# A nanobody against the strands and loops of replication factor A protein 3

The surface covered by this nanobody, on replication factor A protein 3 from Glomeraceae, was made of strands and their adjoining loops. It combined a nonpolar stretch of methionine, proline and phenylalanine with a group of acidic side chains. All structures and binding outcomes described here came from prediction, and none was measured.

Target sequence: MNNKTEPSSPRINFSLLSKYRGQTVRCIGRVLNTTKTDATLETCDRGQVTVHLEPDTTLMPFSNVEVVGRVTTELGIKVYVTYDINDDFDFDFYNSLVKLSQNYPNLFS

Starting nanobody: QVQLQESGGGLVQAGGSLRLSCAASGRVKGIVQEGWFRQAPGKEREFVATIKLKRGKPYYTDSVKGRFTISRDNAKNTVYLQMNSLKPDDTAVYYCAAKYRQETDGEKLKSKPYWGQGTQVTVSS

Predicted structure:
């Protein structure tokens, strides 16, 4: 049996959430606040997305993260995994890459 | 991994002050952000304050702004929380937390903090 490489999940910003409802996506943002099971991320296009975390998970407020998860019907993200993003990350440049990826999906898959 | 040890908790009257310390030992290289959380009985753990280690920039939850100050002694690998004008609502176990920088290119560190054991702060009315 051959192992297949899983396709990478699309990288999105706030404006793209509705397009990807029900799909697994990658979203980079800054943690603005947290509750017991959720966090609010400020995305690269300055939107706010609620992310739903696994139990007993806490994100550090005012850190940058990438979440991988499924876009919910309420346009939040149910998170499967979270990765650190450095403090010097260029959100404006990344947002340009997200927009470009929508025009050239085969180059960014 | 890092070991975080909180100290400085205790019983204090409303309006009083306490200074919490959190000493980091073990794997301290690569820590980029530290902070304080608290948990009152029957409540979820909540954010209090954080400090970015590179520039020392602090951030606070709204209920403690102007009363609490977070700071760090880089030589001692110790973060402090100066708590002034304490209120009974500040009563909680206070936990120190640390977050590491993203590691090597071939491996991503999950973005969750490492925790200390906690120190009790009790503010009597």
């Amino acid at each position: 049996m051959n192992n297949k490489t899983e396709p990478s999940s699309p990288r999105i910003n706030f404006s793209l959430l509705s397009k990807y409802r029900g799909q697994t996506v990658r979203c980079i943002g800054r943690v603005l606040n947290t509750t017991k099971t959720d966090a609010t991320l400020e995305t690269c296009d300055r939107g706010q997305v609620t992310v739903h975390l696994e139990p007993d998970t806490t994100l550090m407020p005012f850190s940058n993260v990438e979440v991988v998860g499924r876009v919910t019907t309420e346009l939040g993200i149910k998170v499967y995994v979270t990765y650190d993003i450095n403090d010097d990350f260029d959100f404006d440049f990344y947002n340009s890459l997200v927009k470009l990826s929508q025009n050239y999906p085969n180059l960014f898959s | 991994q890092v070991q975080l040890q909180e100290s400085g908790g205790g019983l204090v009257q409303a309006g009083g002050s306490l200074r919490l310390s959190c000493a980091a030992s073990g794997r301290v290289k690569g820590i980029v952000q530290e902070g304080w959380f608290r948990q009152a009985p029957g409540k979820e753990r909540e954010f209090v304050a954080t400090i970015k280690l590179k520039r020392g920039k602090p951030y606070y939850t709204d209920s403690v702004k102007g009363r609490f100050t977070i700071s760090r002694d880089n030589a001692k690998n110790t973060v402090y929380l100066q708590m002034n004008s304490l209120k009974p609502d500040d009563t909680a176990v206070y936990y120190c937390a640390a977050k590491y920088r993203q590691e090597t290119d071939g491996e991503k560190l999950k973005s969750k903090p490492y925790w200390g054991q906690g120190t009790q702060v009790t503010v009597s009315s």

Numbering is sequential along each chain and follows no antibody scheme. At the outset, binder Q33, F37, F47, T50 and Y59 covered the target's M60, P61 and F62. Binder lysines K52, K54, K99 and K108 paired with target D87, D88, D84 and E66, respectively. Each variant was compared with the parent sequence, the best design up to that point.

## T50M and Y59V

Computed binding went down sharply with T50M and Y59V. Both original CDR2 residues had rested against target F62, and the variant gave no reliable pose from which to read new contacts. Crowding by methionine or loss of the tyrosine ring could have been responsible.

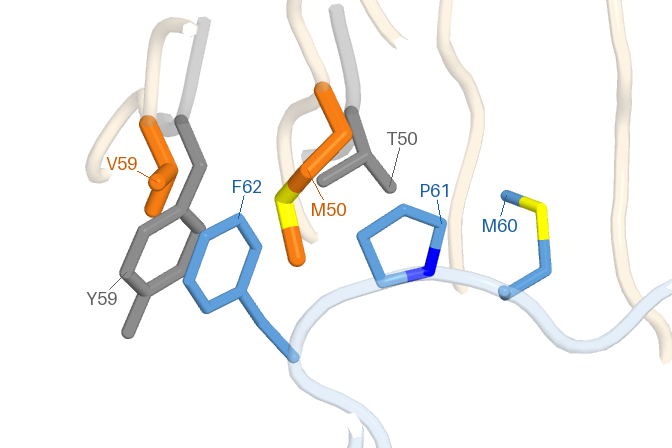
Binder T50M and Y59V near target M60, P61 and F62, with old side chains gray, new ones orange and target residues blue. These views use one predicted model apiece and draw its polar contacts as dashes; the description keeps to bonds found in a majority of the models.

## K110I and P113I

K110I and P113I were predicted to stabilize the complex, and both entered the parent sequence. In CDR3, K110 had only grazed target V81 and T82, whereas I110 lay against Y83. Binder I113 kept proline's contact with target T58 and also reached M60. Target D84 gained a salt bridge from binder R101 and a backbone hydrogen bond from L109, while losing its bond to S111. Better nonpolar coverage plausibly helped, though neither substitution was tested alone.

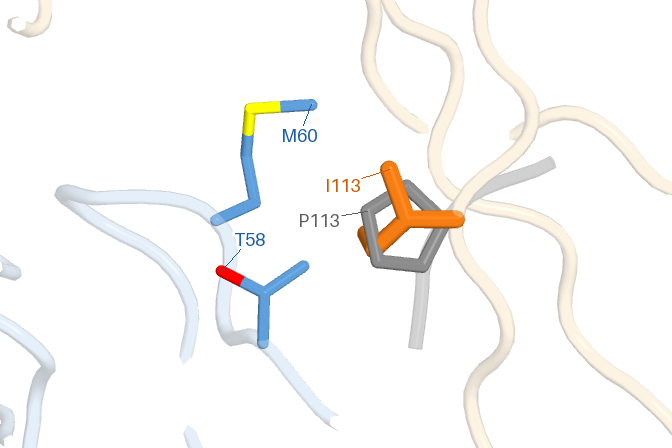
Binder P113I beside target T58 and M60.

## A97K and R101I

Predicted affinity fell steeply with A97K and R101I. Binder K97 pressed against target M60, which alanine had scarcely reached, and I101 touched target D84 without arginine's salt bridge. The recently gained contacts of binder L109 and I110 also disappeared. Placing a charge against methionine and removing one from beside aspartate may both have been costly.

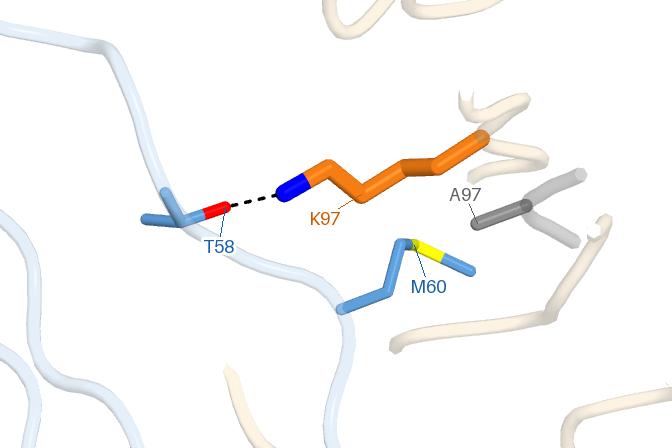
Binder A97K with target T58 and M60.

## T50E

T50E alone was predicted to destabilize the complex greatly. Glutamate still touched target F62, but binder Q33 lost its hydrogen bond to the backbone of target P61. A carboxylate is expensive to strip of water, and the phenyl ring probably offered little in return.

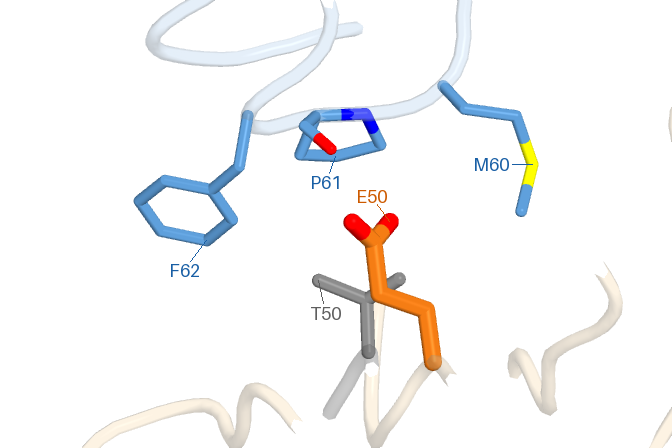
Binder T50E near target M60, P61 and F62.

## K108N

K108N left computed binding about level and was not kept. Asparagine preserved the contact with target Y83, giving up both the salt bridge to E66 and the proximity to positively charged R26. The lost attraction and the relieved repulsion may have cancelled.

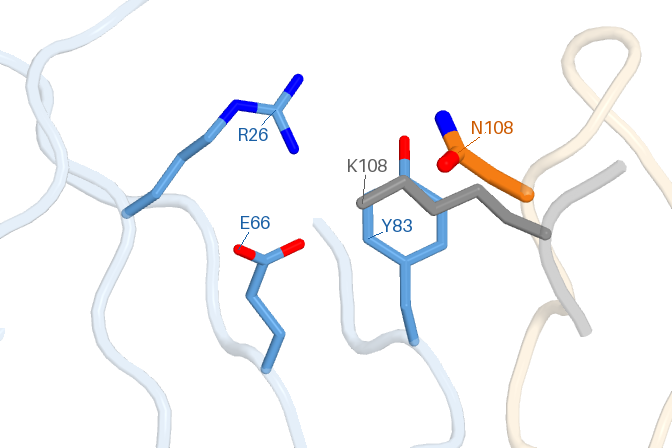
Binder K108N among target R26, E66 and Y83.

## K108R and L109P

Predicted affinity rose with K108R and L109P, and both were carried forward. Binder R108 still engaged target E66 and Y83, now lying near R11 instead of R26. Binder P109 retained the backbone hydrogen bond to target D84, and binder S111 settled against target T82. Such similar contacts did not readily explain the gain, although arginine's reach or a loop stiffened by proline could have contributed.

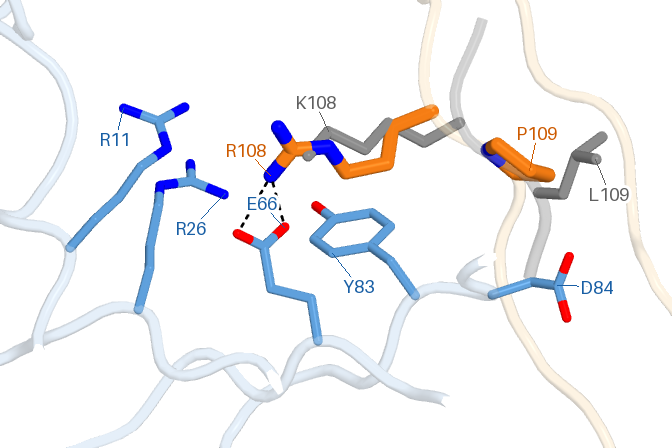
Binder K108R and L109P with target R11, R26, E66, Y83 and D84.

## Y59T and R101K

With Y59T and R101K, computed binding went far down. The smaller T59 still met target F62, while K101 touched target D84 but formed no salt bridge despite its charge. Hydrogen bonds from binder E44 and K99 to the target backbone were also lost. Either the missing ring or the missing ion pair might account for the decline.

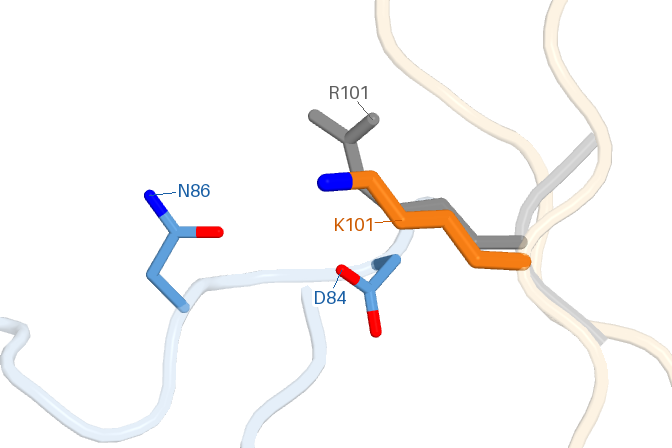
Binder R101K beside target D84 and N86.

## S111G

S111G made little difference to predicted affinity, and serine stayed. It had touched target T82 and D84 and bonded to the T82 backbone. Glycine instead used its backbone to bond to D84, while binder I110 reached target T82 and binder K99 and R101 shed some contacts. The loop apparently exchanged interactions of similar worth.

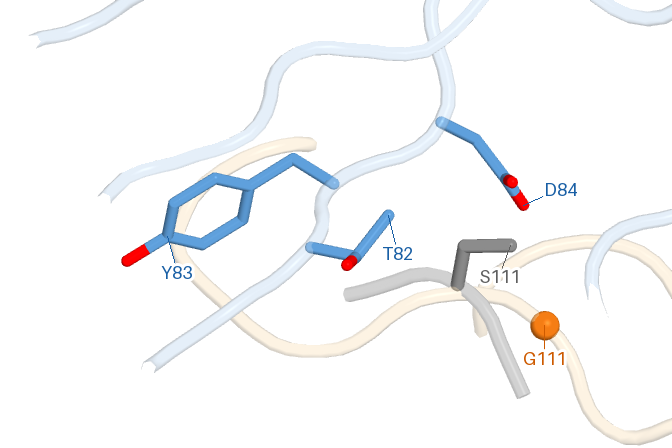
Binder S111G along target T82, Y83 and D84.

## K99R

Computed binding went up with K99R, which joined the parent sequence. Like lysine, arginine lay against target M60 and S63 and paired with D84. It gave up a hydrogen bond to the target's N64 backbone but added a salt bridge to D87. Nearby, binder S111 traded its earlier contacts for a hydrogen bond to target D84. The broad guanidinium group probably suited this site because it could span both aspartates.

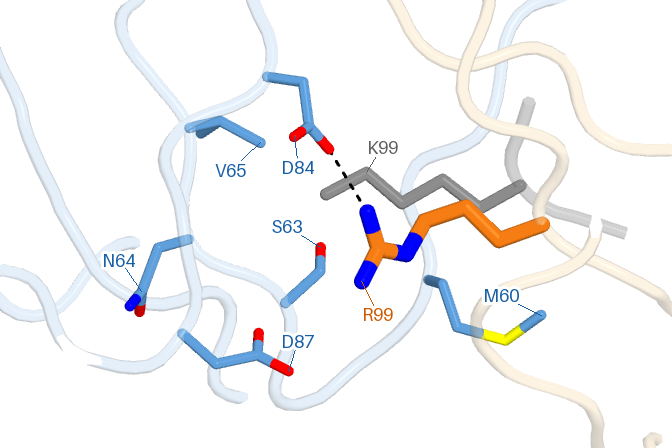
Binder K99R with target M60, S63, N64, D84 and D87.

## Q33Y and I113S

Q33Y and I113S were predicted to destabilize the complex severely. In CDR1, tyrosine reached target S63 and D87 but lacked glutamine's hydrogen bond to the P61 backbone. Binder S113 touched target T57 and bonded to the T58 backbone, forfeiting isoleucine's nonpolar contact with T58 and M60. The nanobody shifted, and the new polar bonds apparently could not make up for the original fit.

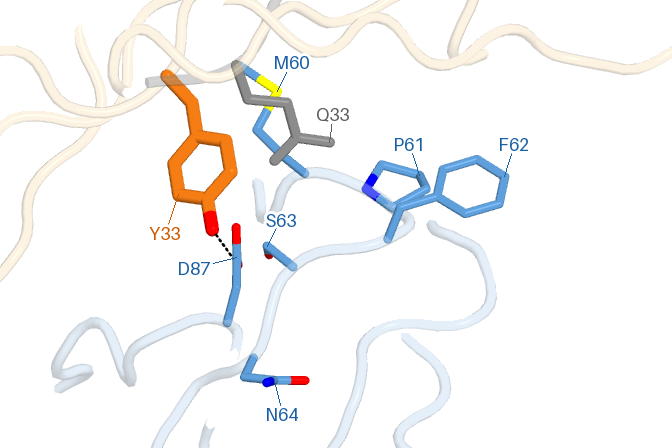
Binder Q33Y near target M60, P61, S63 and D87.

## K52L and S111G

Predicted affinity held roughly steady with K52L and S111G, so neither was adopted. Leucine stayed against target D87 without lysine's salt bridge or its hydrogen bond to the F62 backbone, and G111 hardly reached target D84. New links from binder K54 to target D88 and from binder Y59 to target R30 may have compensated.

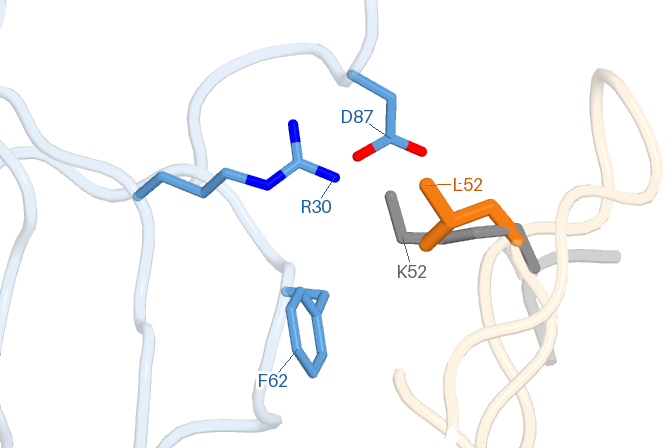
Binder K52L with target R30, F62 and D87.

## E34M and R101V

E34M and R101V scarcely moved computed binding, leaving the parent sequence in place. Binder position 34 made no lasting target contact in either form. Valine at 101 touched target D84 without a salt bridge, suggesting that this ion pair was dispensable, at least with binder R99 present.

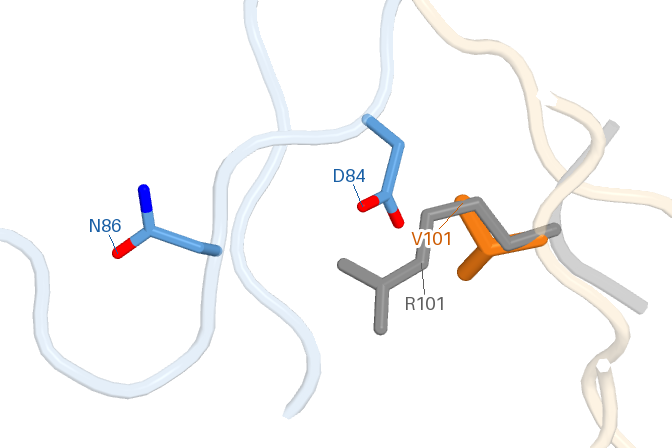
Binder R101V beside target D84 and N86.

## Q33Y and P109H

A large fall in predicted affinity followed Q33Y and P109H. Tyrosine again lacked the bond to target P61, and histidine only skimmed target V81 and T82, losing the backbone bond to D84. The pose moved, with binder R101 leaving D84 and binder Q102 bonding to the target backbone. Q33Y had now appeared in two displaced complexes, which cast suspicion on it without isolating its effect.

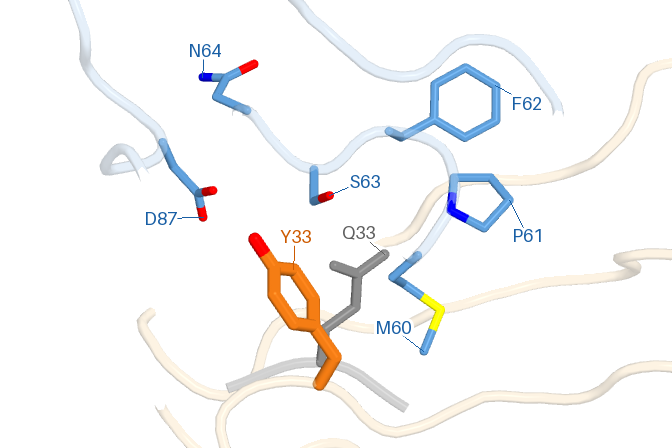
Binder Q33Y with target M60, P61, F62 and S63.

## K52L

On its own, K52L was predicted to leave the complex about as stable, and it was not retained. The polar links to target F62 and D87 vanished again, while binder K54 paired with target D88. This neighboring lysine may have taken over part of the electrostatic role.

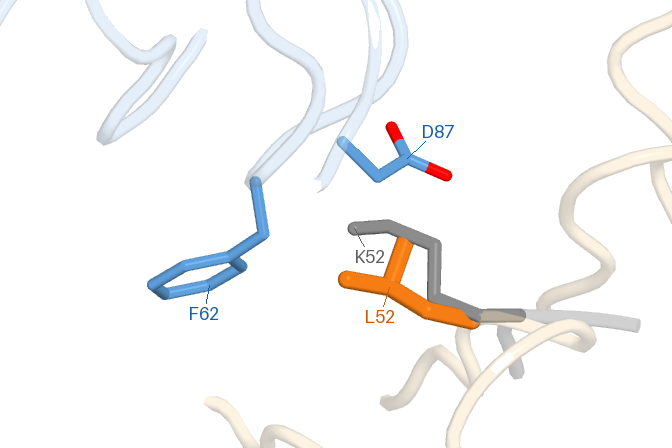
Binder K52L beside target F62 and D87.

## E103A

Computed binding was essentially unchanged by E103A, and the parent sequence stood. Neither side chain at this CDR3 position held a steady contact with the target, which probably explains why removing the charge mattered so little.

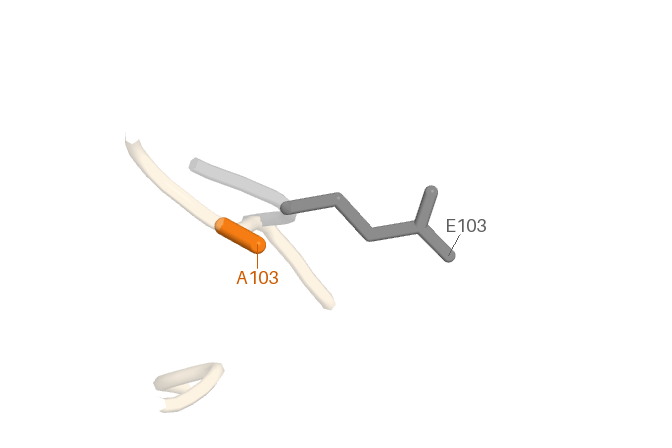
Binder E103A, with no target residue close enough to be drawn.

## G35P and K52P

Predicted affinity fell heavily with G35P and K52P. Binder position 35 remained at the fringe of target M60, while P52 lost touch with target F62 and D87. Binder Q33, F37 and W115 also lost contact with target M60, P61 and T58, respectively. Because leucine had been tolerated at 52, backbone distortion by one or both prolines seemed a likelier cause than the missing charge.

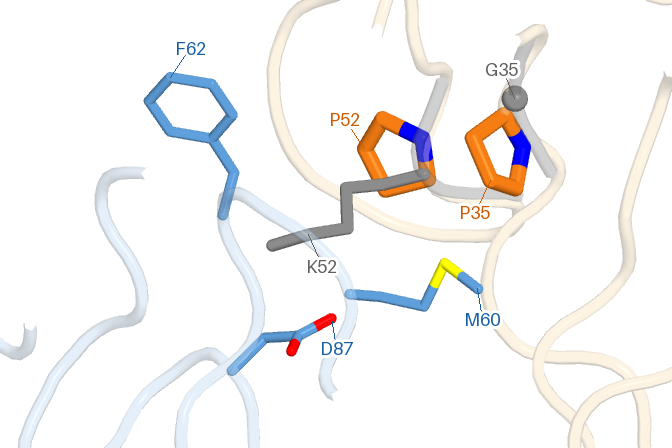
Binder G35P and K52P near target M60, F62 and D87.

## The resulting design

The best design overall was the K99R variant, which also carried K108R, L109P, K110I and P113I, all in CDR3. Its computed binding was far above that of the starting nanobody, and its interface was predicted with confidence.

Final nanobody: QVQLQESGGGLVQAGGSLRLSCAASGRVKGIVQEGWFRQAPGKEREFVATIKLKRGKPYYTDSVKGRFTISRDNAKNTVYLQMNSLKPDDTAVYYCAARYRQETDGERPISKIYWGQGTQVTVSS

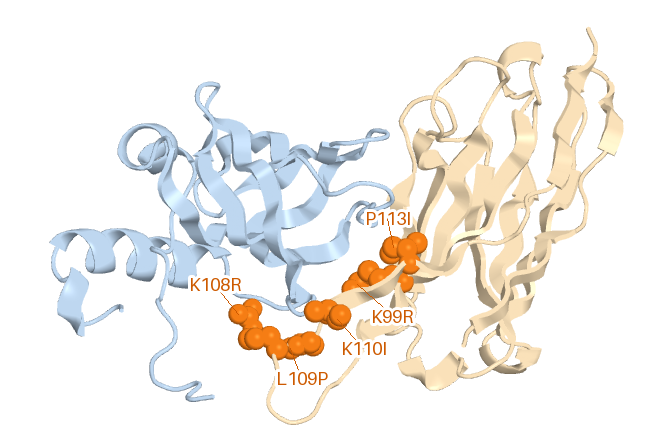
The whole final complex, with the target pale blue, the binder pale orange and side chains that differ from the start as orange spheres.

## What this surface asks of a binder

The predictions favored uncharged, largely nonpolar coverage of target M60, P61 and F62. Binder F37, F47, T50, Y59 and I113 supplied it, with Q33 bonding to the P61 backbone. Along the target's acidic region, they favored arginine at binder position 99, spanning D84 and D87, the only gain traced to a single substitution. They also favored a CDR3 that placed R108 at target E66, P109 at the D84 backbone and I110 against Y83.

The salt bridges from binder positions 52, 101 and 108 could each be given up at little predicted cost. The clearest thing to avoid was an acidic side chain at binder position 50, against target F62. Paired substitutions also argued, less specifically, against tyrosine at 33, lysine at 97, smaller side chains at 59 or 113, and proline at 35 or 52.